# Tuning a nanobody against a DUF2188 protein

The starting design was a nanobody (VHH) modelled against a DUF2188 domain-containing protein from Nitrobacteraceae.

Target sequence: MSDRPTWYVSYESNGEPKFDGDDGKFARATRTFIDESEAKRFAREIVDKGWSASAGTLNPHTPKRVIAGAKIPEWLDGPS

Starting nanobody: QVQLVESGGGLVQAGGSLRLSCAASRSIDSIYEMGWYRQAPGKQRELVADIARGGGTDYADSVKGRFTIARDNAKNTAYLQMNSLKPEDTAVYYCNAFIKLETLIELWGQGTQVTVSS

Predicted structure:
């Protein structure tokens, strides 16, 4: 169970995004990670490329976390 | 290739109920989580509820006790029962899912409007 990833980062590589400026209409590639530190490391790589990311947790991780794209820079700079 | 199809939105008076449905356009049993987010004018999109394949749920504090999420894994469909609706529940409701095909993909639906009049 400790090897089940419960963090995710969804991202758009600078290809052809499938949204129209309203975030309700797209598909994004997603990777999962064991813990928050690994998720942050990947999200930082995405942001460093100039790409867009969002992140969060999957069940059964508690508490539920959702980090919208606008909040990613704050999350990356945050403690822990 | 895969789409989420939402239905069940509409106009309802305060105190009323609505049931939203969200179905994946392909039959797959690799859906990790399905859920609902909502966005009111001038606000950020917020999680309303989600449900894992095994049945674990999360709810926003503002809807606990009033909304219930359920999932039919055989039909790749999530349902959001919304009771005791309030004007502050007015928003566009978006279905969201994490689906494993060859890779993991996060999908969003087009959204369905829910309007609660006083």
């Amino acid at each position: 169970m400790s090897d089940r990833p419960t963090w995710y980062v969804s991202y758009e590589s600078n290809g052809e995004p499938k949204f129209d400026g309203d975030d309700g209409k797209f598909a994004r590639a997603t990777r999962t990670f064991i813990d928050e530190s690994e998720a942050k490391r990947f999200a930082r790589e995405i942001v460093d490329k100039g790409w867009s990311a969002s992140a969060g947790t999957l069940n059964p991780h508690t508490p539920k976390r959702v980090i919208a794209g606008a909040k990613i820079p704050e999350w990356l700079d945050g403690p822990s | 290739q895969v789409q989420l199809v939402e239905s069940g939105g509409g106009l309802v008076q305060a105190g009323g109920s609505l049931r939203l449905s969200c179905a994946a356009s392909r039959s797959i049993d690799s859906i990790y989580e399905m859920g609902w987010y909502r966005q009111a004018p001038g606000k950020q999109r917020e999680l309303v509820a989600d449900i894992a394949r095994g049945g674990g749920t999360d709810y926003a504090d503002s809807v606990k006790g009033r909304f219930t999420i359920a999932r039919d894994n055989a039909k790749n469909t999530a349902y959001l029962q919304m009771n005791s609706l309030k004007p502050e529940d007015t928003a566009v409701y978006y279905c969201n899912a994490f689906i494993k095909l060859e890779t993991l993909i996060e999908l969003w639906g087009q959204g369905t409007q829910v309007t609660v009049s006083s």

Residues are numbered sequentially along each chain, not by an antibody scheme. All structures and outcomes here came from computation, not from experiment.

The nanobody's CDR3 lay alongside a target strand, with binder L104, E106 and the adjoining framework residue W108 forming backbone hydrogen bonds to target T30, R28 and F26, respectively. Binder F98 rested against target Y8, T30 and L58. Binder E33 in CDR1, together with D50, A52 and D58 in CDR2, gathered around the target loop carrying L58, N59 and K64. From the framework, Y37, R45 and L47 met target V66, D22 and K64, respectively.

Each design below was made from, and compared with, the best one so far, called the baseline. All swaps were in the binder.

## 1. Y32L

Y32, in CDR1, had no consistent contact with the target. Swapping it for leucine gave a better predicted binder, which became the baseline. Leucine made no consistent contact either, so the contacts do not explain the gain.

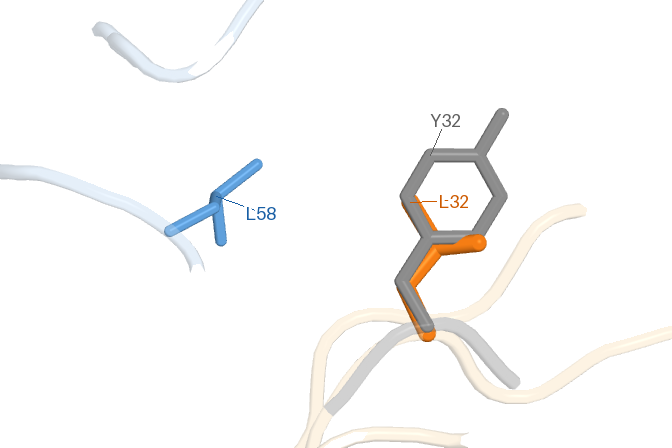
Y32L near target L58, with the old side chain in gray, the new one in orange and the target in blue. Here and below, any dashes link polar atoms that lie close in one sampled model; the description keeps to bonds found in a majority of the models.

## 2. A52Q

The small A52 of CDR2, which sat against target N59, was swapped for glutamine. This design was a far poorer predicted binder. Glutamine still met N59, but binder D58 lost its contact with target K64. The longer side chain probably crowded this part of the interface.

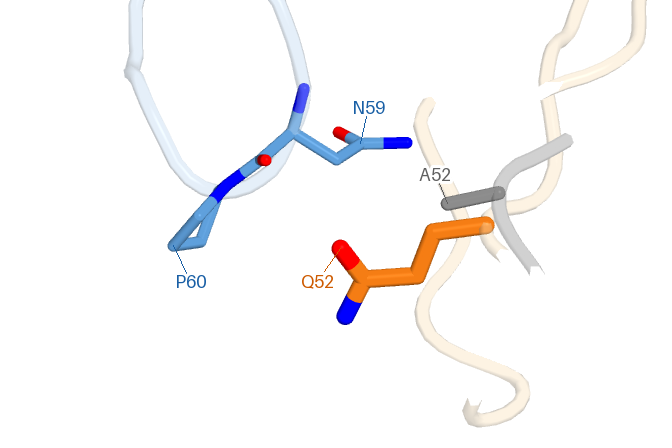
A52Q beside target N59 and P60.

## 3. E33D

Binder E33 touched target L58 and N59, hydrogen-bonded to the N59 backbone and formed a salt bridge with K64. Shortening it to aspartate left predicted binding about the same, and the baseline stood. Aspartate kept the hydrogen bond, the salt bridge and the L58 contact, which may have been enough. It lay less closely against N59, while binder D50 and D58 gained contacts with target K64.

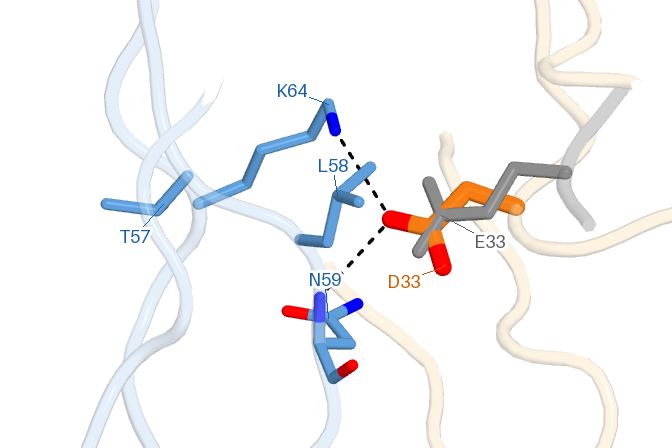
E33D among target T57, L58, N59 and K64.

## 4. I105V

In CDR3, I105 only grazed target A27, R28 and T30. With valine there, the design was neither a better nor a poorer predicted binder. Valine settled against A27 and the pose shifted. Binder D50 traded its salt bridge with target K64 for simple contact, while binder D58 gained contacts at target P63 and K64, so gains and losses may have cancelled.

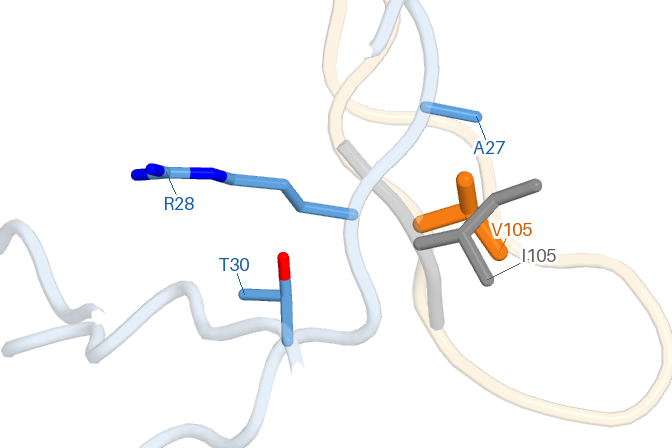
I105V alongside target A27, R28 and T30.

## 5. L107K

L107, a CDR3 residue resting on target A27, was swapped for lysine. Predicted binding hardly changed. Lysine also rested on A27, suggesting that this spot did not depend on a purely hydrophobic side chain.

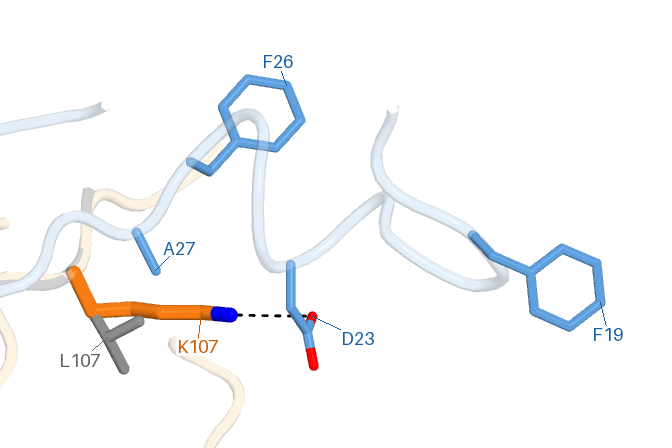
L107K with target F19, D23, F26 and A27.

## 6. L107P

The same leucine, still against target A27 in the baseline, became proline. The result was a poorer predicted binder. The A27 contact disappeared and the pose shifted. Binder E106 lost its close fit with target S10 and a hydrogen bond to T30, and binder D50 lost its salt bridge to target K64, although other K64 contacts formed. Proline restricts the backbone and probably distorted the stretch that paired with the target strand.

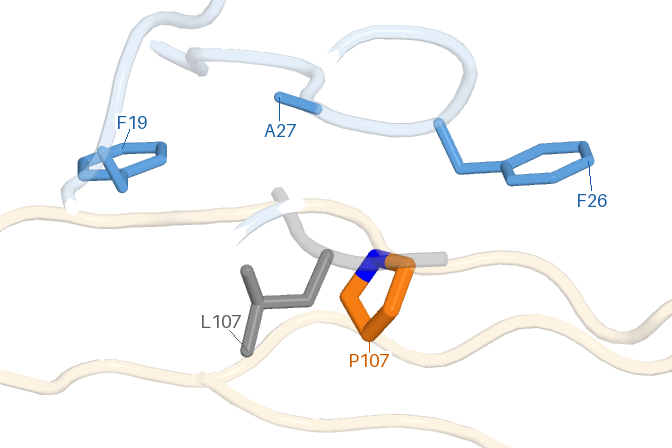
L107P with target F19, F26 and A27.

## 7. L32I, E33I, D58N and L104I

These swaps spanned all three CDRs. L32 had no regular partner, E33 engaged target L58, N59 and K64, binder D58 touched target K64, and L104 paired its backbone with target T30. Together they made a far poorer predicted binder, which could not be placed reliably on the target. Losing the polar contacts of E33 is a plausible cause, but no swap was isolated.

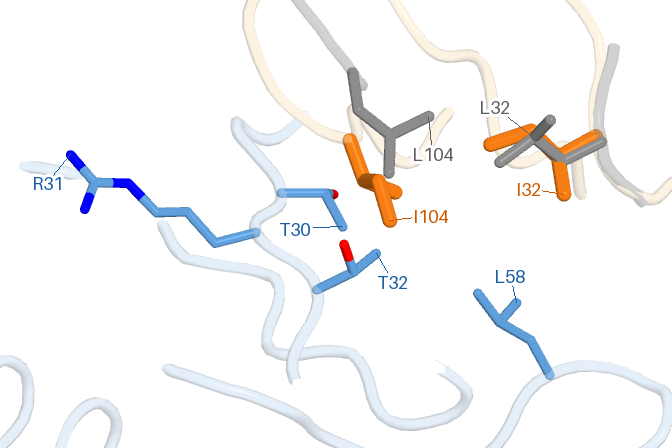
L104I and L32I laid onto the baseline pose, near target T30, R31, T32 and L58.

## 8. G56D, T57N, L101E and T103I

In CDR2, G56 and T57 only brushed target N59, while L101 and T103 in CDR3 had no lasting contacts. This design was a better predicted binder, and all four swaps entered the baseline.

The new D56 lay against target N59 and P60 and formed a salt bridge with R4. Binder N57 still brushed N59, I103 grazed target A29, and E101 found no partner. Binder A52 and D58 loosened their contacts with target N59 and K64, respectively. Giving position 56 a side chain that reached the loop seems the likeliest benefit, though the credit belongs to the group.

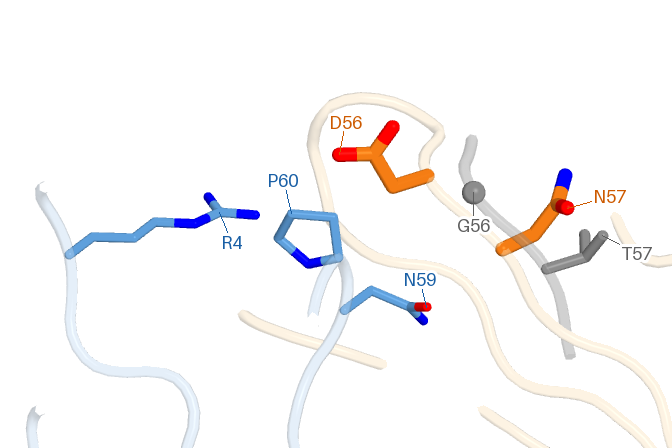
G56D and T57N near target R4, N59 and P60.

## 9. E33A, D50S, A52S and D56N

In the new baseline, binder E33 and D50 both hydrogen-bonded to target N59, and A52 lightly touched it. Binder D50 and D56 formed salt bridges with target K64 and R4. Swapping all four produced a far poorer predicted binder with no dependable pose. Removing three carboxylates at once probably left too little to complement this polar, positively charged patch.

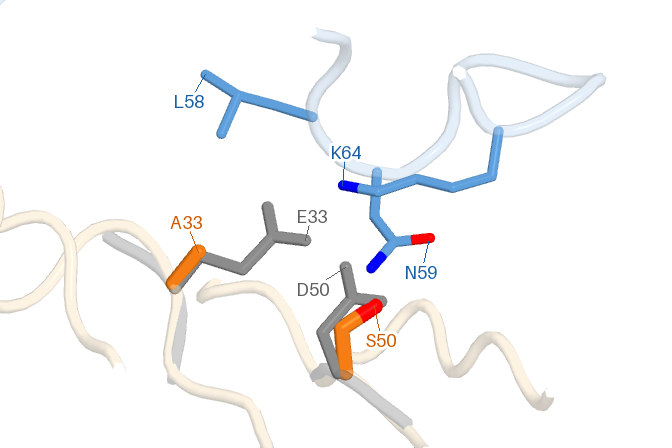
E33A and D50S laid onto the baseline pose, beside target L58, N59 and K64.

## 10. I105L

Binder I105, which now sat against target A27, was swapped for its isomer leucine. The design was about as good a predicted binder as the baseline, which was retained. Leucine merely skimmed target R28, A29 and T30, so the A27 contact apparently contributed little.

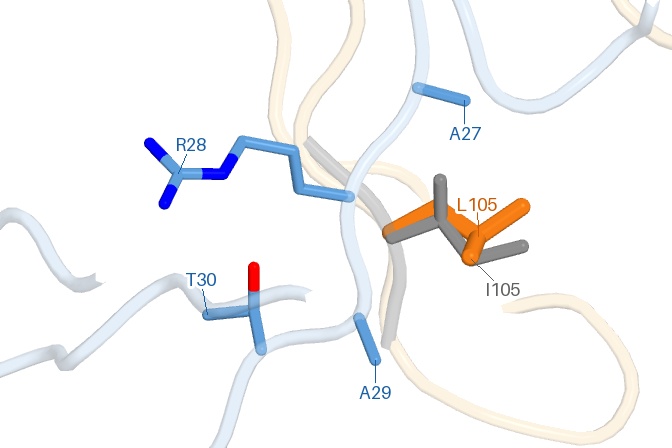
I105L along target A27, R28, A29 and T30.

## 11. I51V

I51 in CDR2 made only glancing contact with target N59. Trimming it to valine made no appreciable difference to predicted binding. Valine touched N59 just as lightly, consistent with a side chain that did little at the interface.

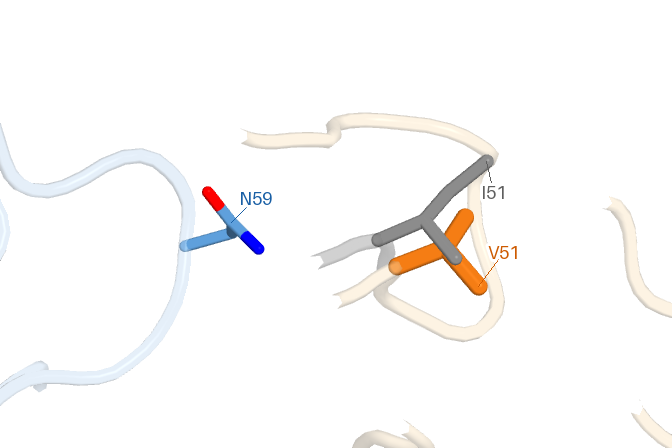
I51V near target N59.

## 12. E33D, F98M, E106L and L107W

Binder E33 held target L58 and N59, F98 covered target Y8, T30 and L58, and L107 met A27. Binder E106 hydrogen-bonded to target S10 and paired its backbone with R28. The combined swaps gave a much poorer predicted binder.

The pose shifted, with D33 turning to target R4, M98 losing L58, L106 leaving S10 for Y8, and W107 only grazing R28. Binder W108 lost its backbone pairing with target F26, and D56 came away from N59 and P60. Since E33D alone had been tolerated in an earlier baseline, the CDR3 swaps are the likelier cause, although they cannot be separated.

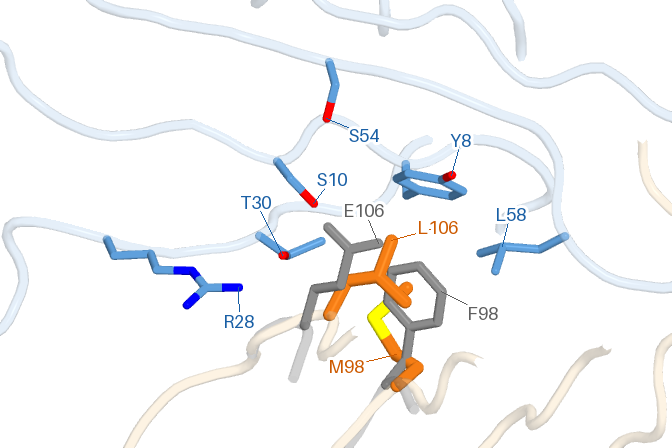
E106L and F98M among target Y8, S10, R28, T30, S54 and L58.

## 13. A52L

Binder A52, by now only lightly touching target N59, was swapped for leucine. A far poorer predicted binder resulted. Leucine pressed against N59, while binder E33 and D50 each lost a hydrogen bond to that residue. Polar glutamine and nonpolar leucine had now both fared badly here, which points to size as the problem.

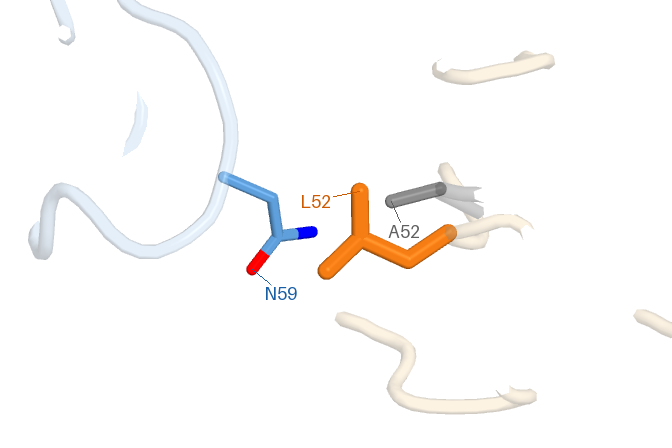
A52L beside target N59.

## 14. L107G

This swap removed the side chain with which binder L107 touched target A27. Predicted binding stayed about level, although glycine made only faint contact with target F26 and A27. Taken with the lysine and proline designs, this suggests that backbone shape mattered more than the side chain at this position.

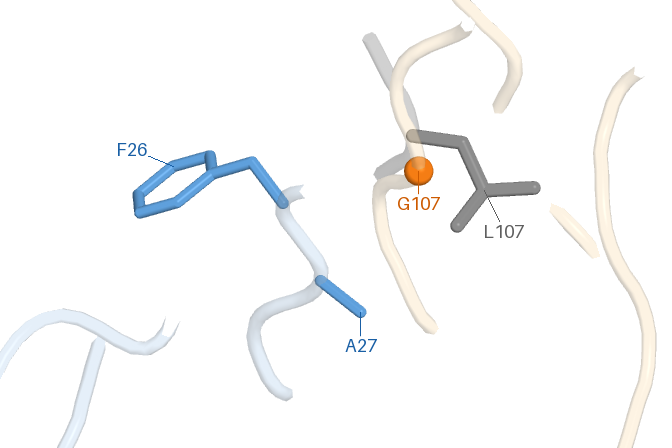
L107G next to target F26 and A27.

## 15. D58N

Binder D58, at the fringe of target N59 and K64, became its neutral counterpart asparagine. The design was a comparable predicted binder and was not carried forward. Asparagine lay against K64, so a negative charge seemed dispensable here despite the nearby lysine.

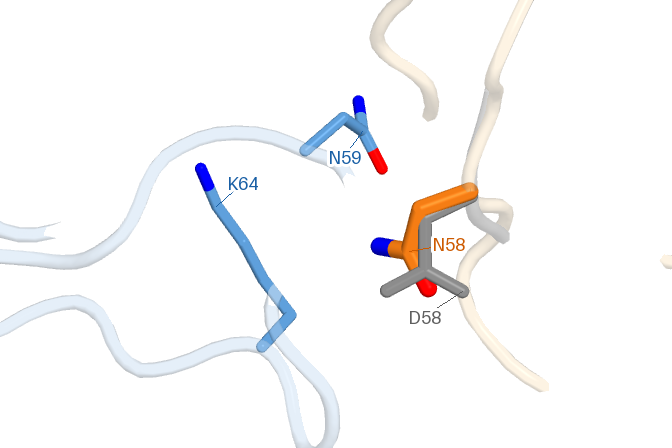
D58N near target N59 and K64.

## 16. E33Q, A52F, D58E and L107I

Before these swaps, binder E33 touched target L58 and hydrogen-bonded to N59, binder A52 and D58 skimmed the same loop, and L107 rested on target A27. This design was a far poorer predicted binder.

In a shifted pose, F52 spread over target L58, N59 and P60, Q33 kept only L58, and I107 lost A27. Binder E58 engaged target K64, but D50 lost its bonds to N59 and K64, and D56 slipped off N59. The large ring may have displaced these polar partners, in keeping with the single swaps at position 52, though the other changes could have contributed.

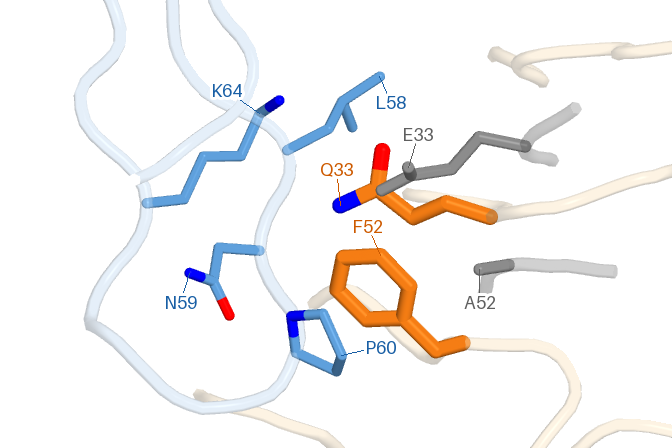
E33Q and A52F with target L58, N59, P60 and K64.

## 17. D56Q

Binder D56 formed a salt bridge with target R4 and lay against N59 and P60. Glutamine in its place gave an essentially equivalent predicted binder, and the baseline kept aspartate. The salt bridge vanished, but Q56 stayed against N59 and P60 and added a backbone hydrogen bond with N59. Either covering the loop mattered more than charge, or the new bond compensated.

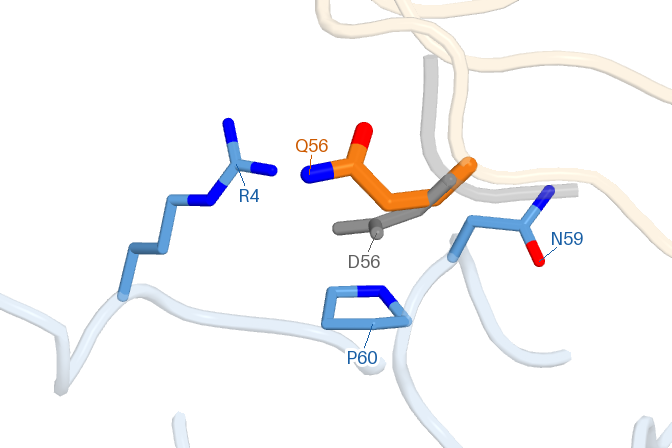
D56Q with target R4, N59 and P60.

## 18. L32Y, D56G, N57T and I103T

Four positions returned to their starting residues. Binder D56 had engaged target R4, N59 and P60, N57 and I103 had grazed target N59 and A29, and L32 had no regular partner. The reversal made a far poorer predicted binder.

None of the restored residues held a lasting contact. Binder A52 settled back against target N59, while E33 lost a hydrogen bond and close contact with it. Weaker engagement of the loop may explain the drop. Only L101E remained of the accepted swaps, so it was evidently not enough alone.

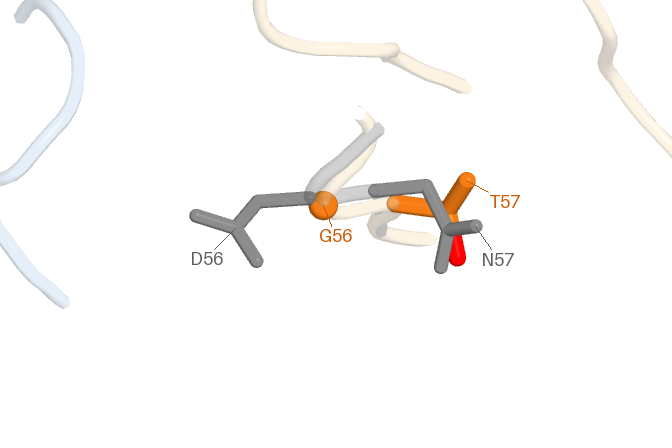
D56G and N57T with the baseline laid onto the new pose, and no target residue close enough to be drawn.

## The best design

Design 8 was the best overall and a better predicted binder than the start. It carried Y32L, G56D, T57N, L101E and T103I, and its interface was modelled with confidence.

Final sequence: QVQLVESGGGLVQAGGSLRLSCAASRSIDSILEMGWYRQAPGKQRELVADIARGGDNDYADSVKGRFTIARDNAKNTAYLQMNSLKPEDTAVYYCNAFIKEEILIELWGQGTQVTVSS

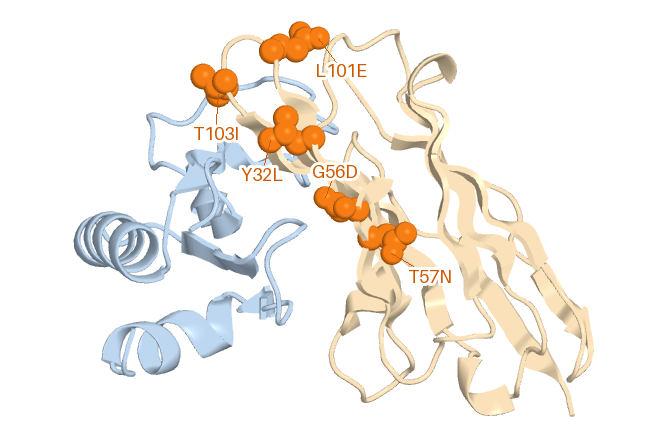
The whole final complex, with the target in pale blue, the binder in pale orange and side chains that differ from the start as orange spheres.

## What this target wants from a binder

The predictions favored polar partners around target N59 and K64: an acidic residue at binder position 33, aspartate at 50, and a side chain such as aspartate or glutamine at 56 to reach target N59 and P60. They favored a small residue at 52, where alanine apparently left room for these contacts. Leucine was preferred to tyrosine at binder position 32, for no visible reason.

Along the target strand from F26 to T30, the favored designs kept backbone pairing through binder L104, E106 and W108. They also kept the E106 hydrogen bond to target S10, the aromatic F98 over target Y8, T30 and L58, and framework Y37 and L47 against target V66 and K64, although none of these binder residues was swapped alone. Binder positions 51, 58 and 105 accepted conservative swaps, and 107 accepted even lysine or glycine.

The predictions argued against bulk at 52, proline at 107, stripping several acidic residues from CDR1 and CDR2 at once, and combined swaps that replace both F98 and E106.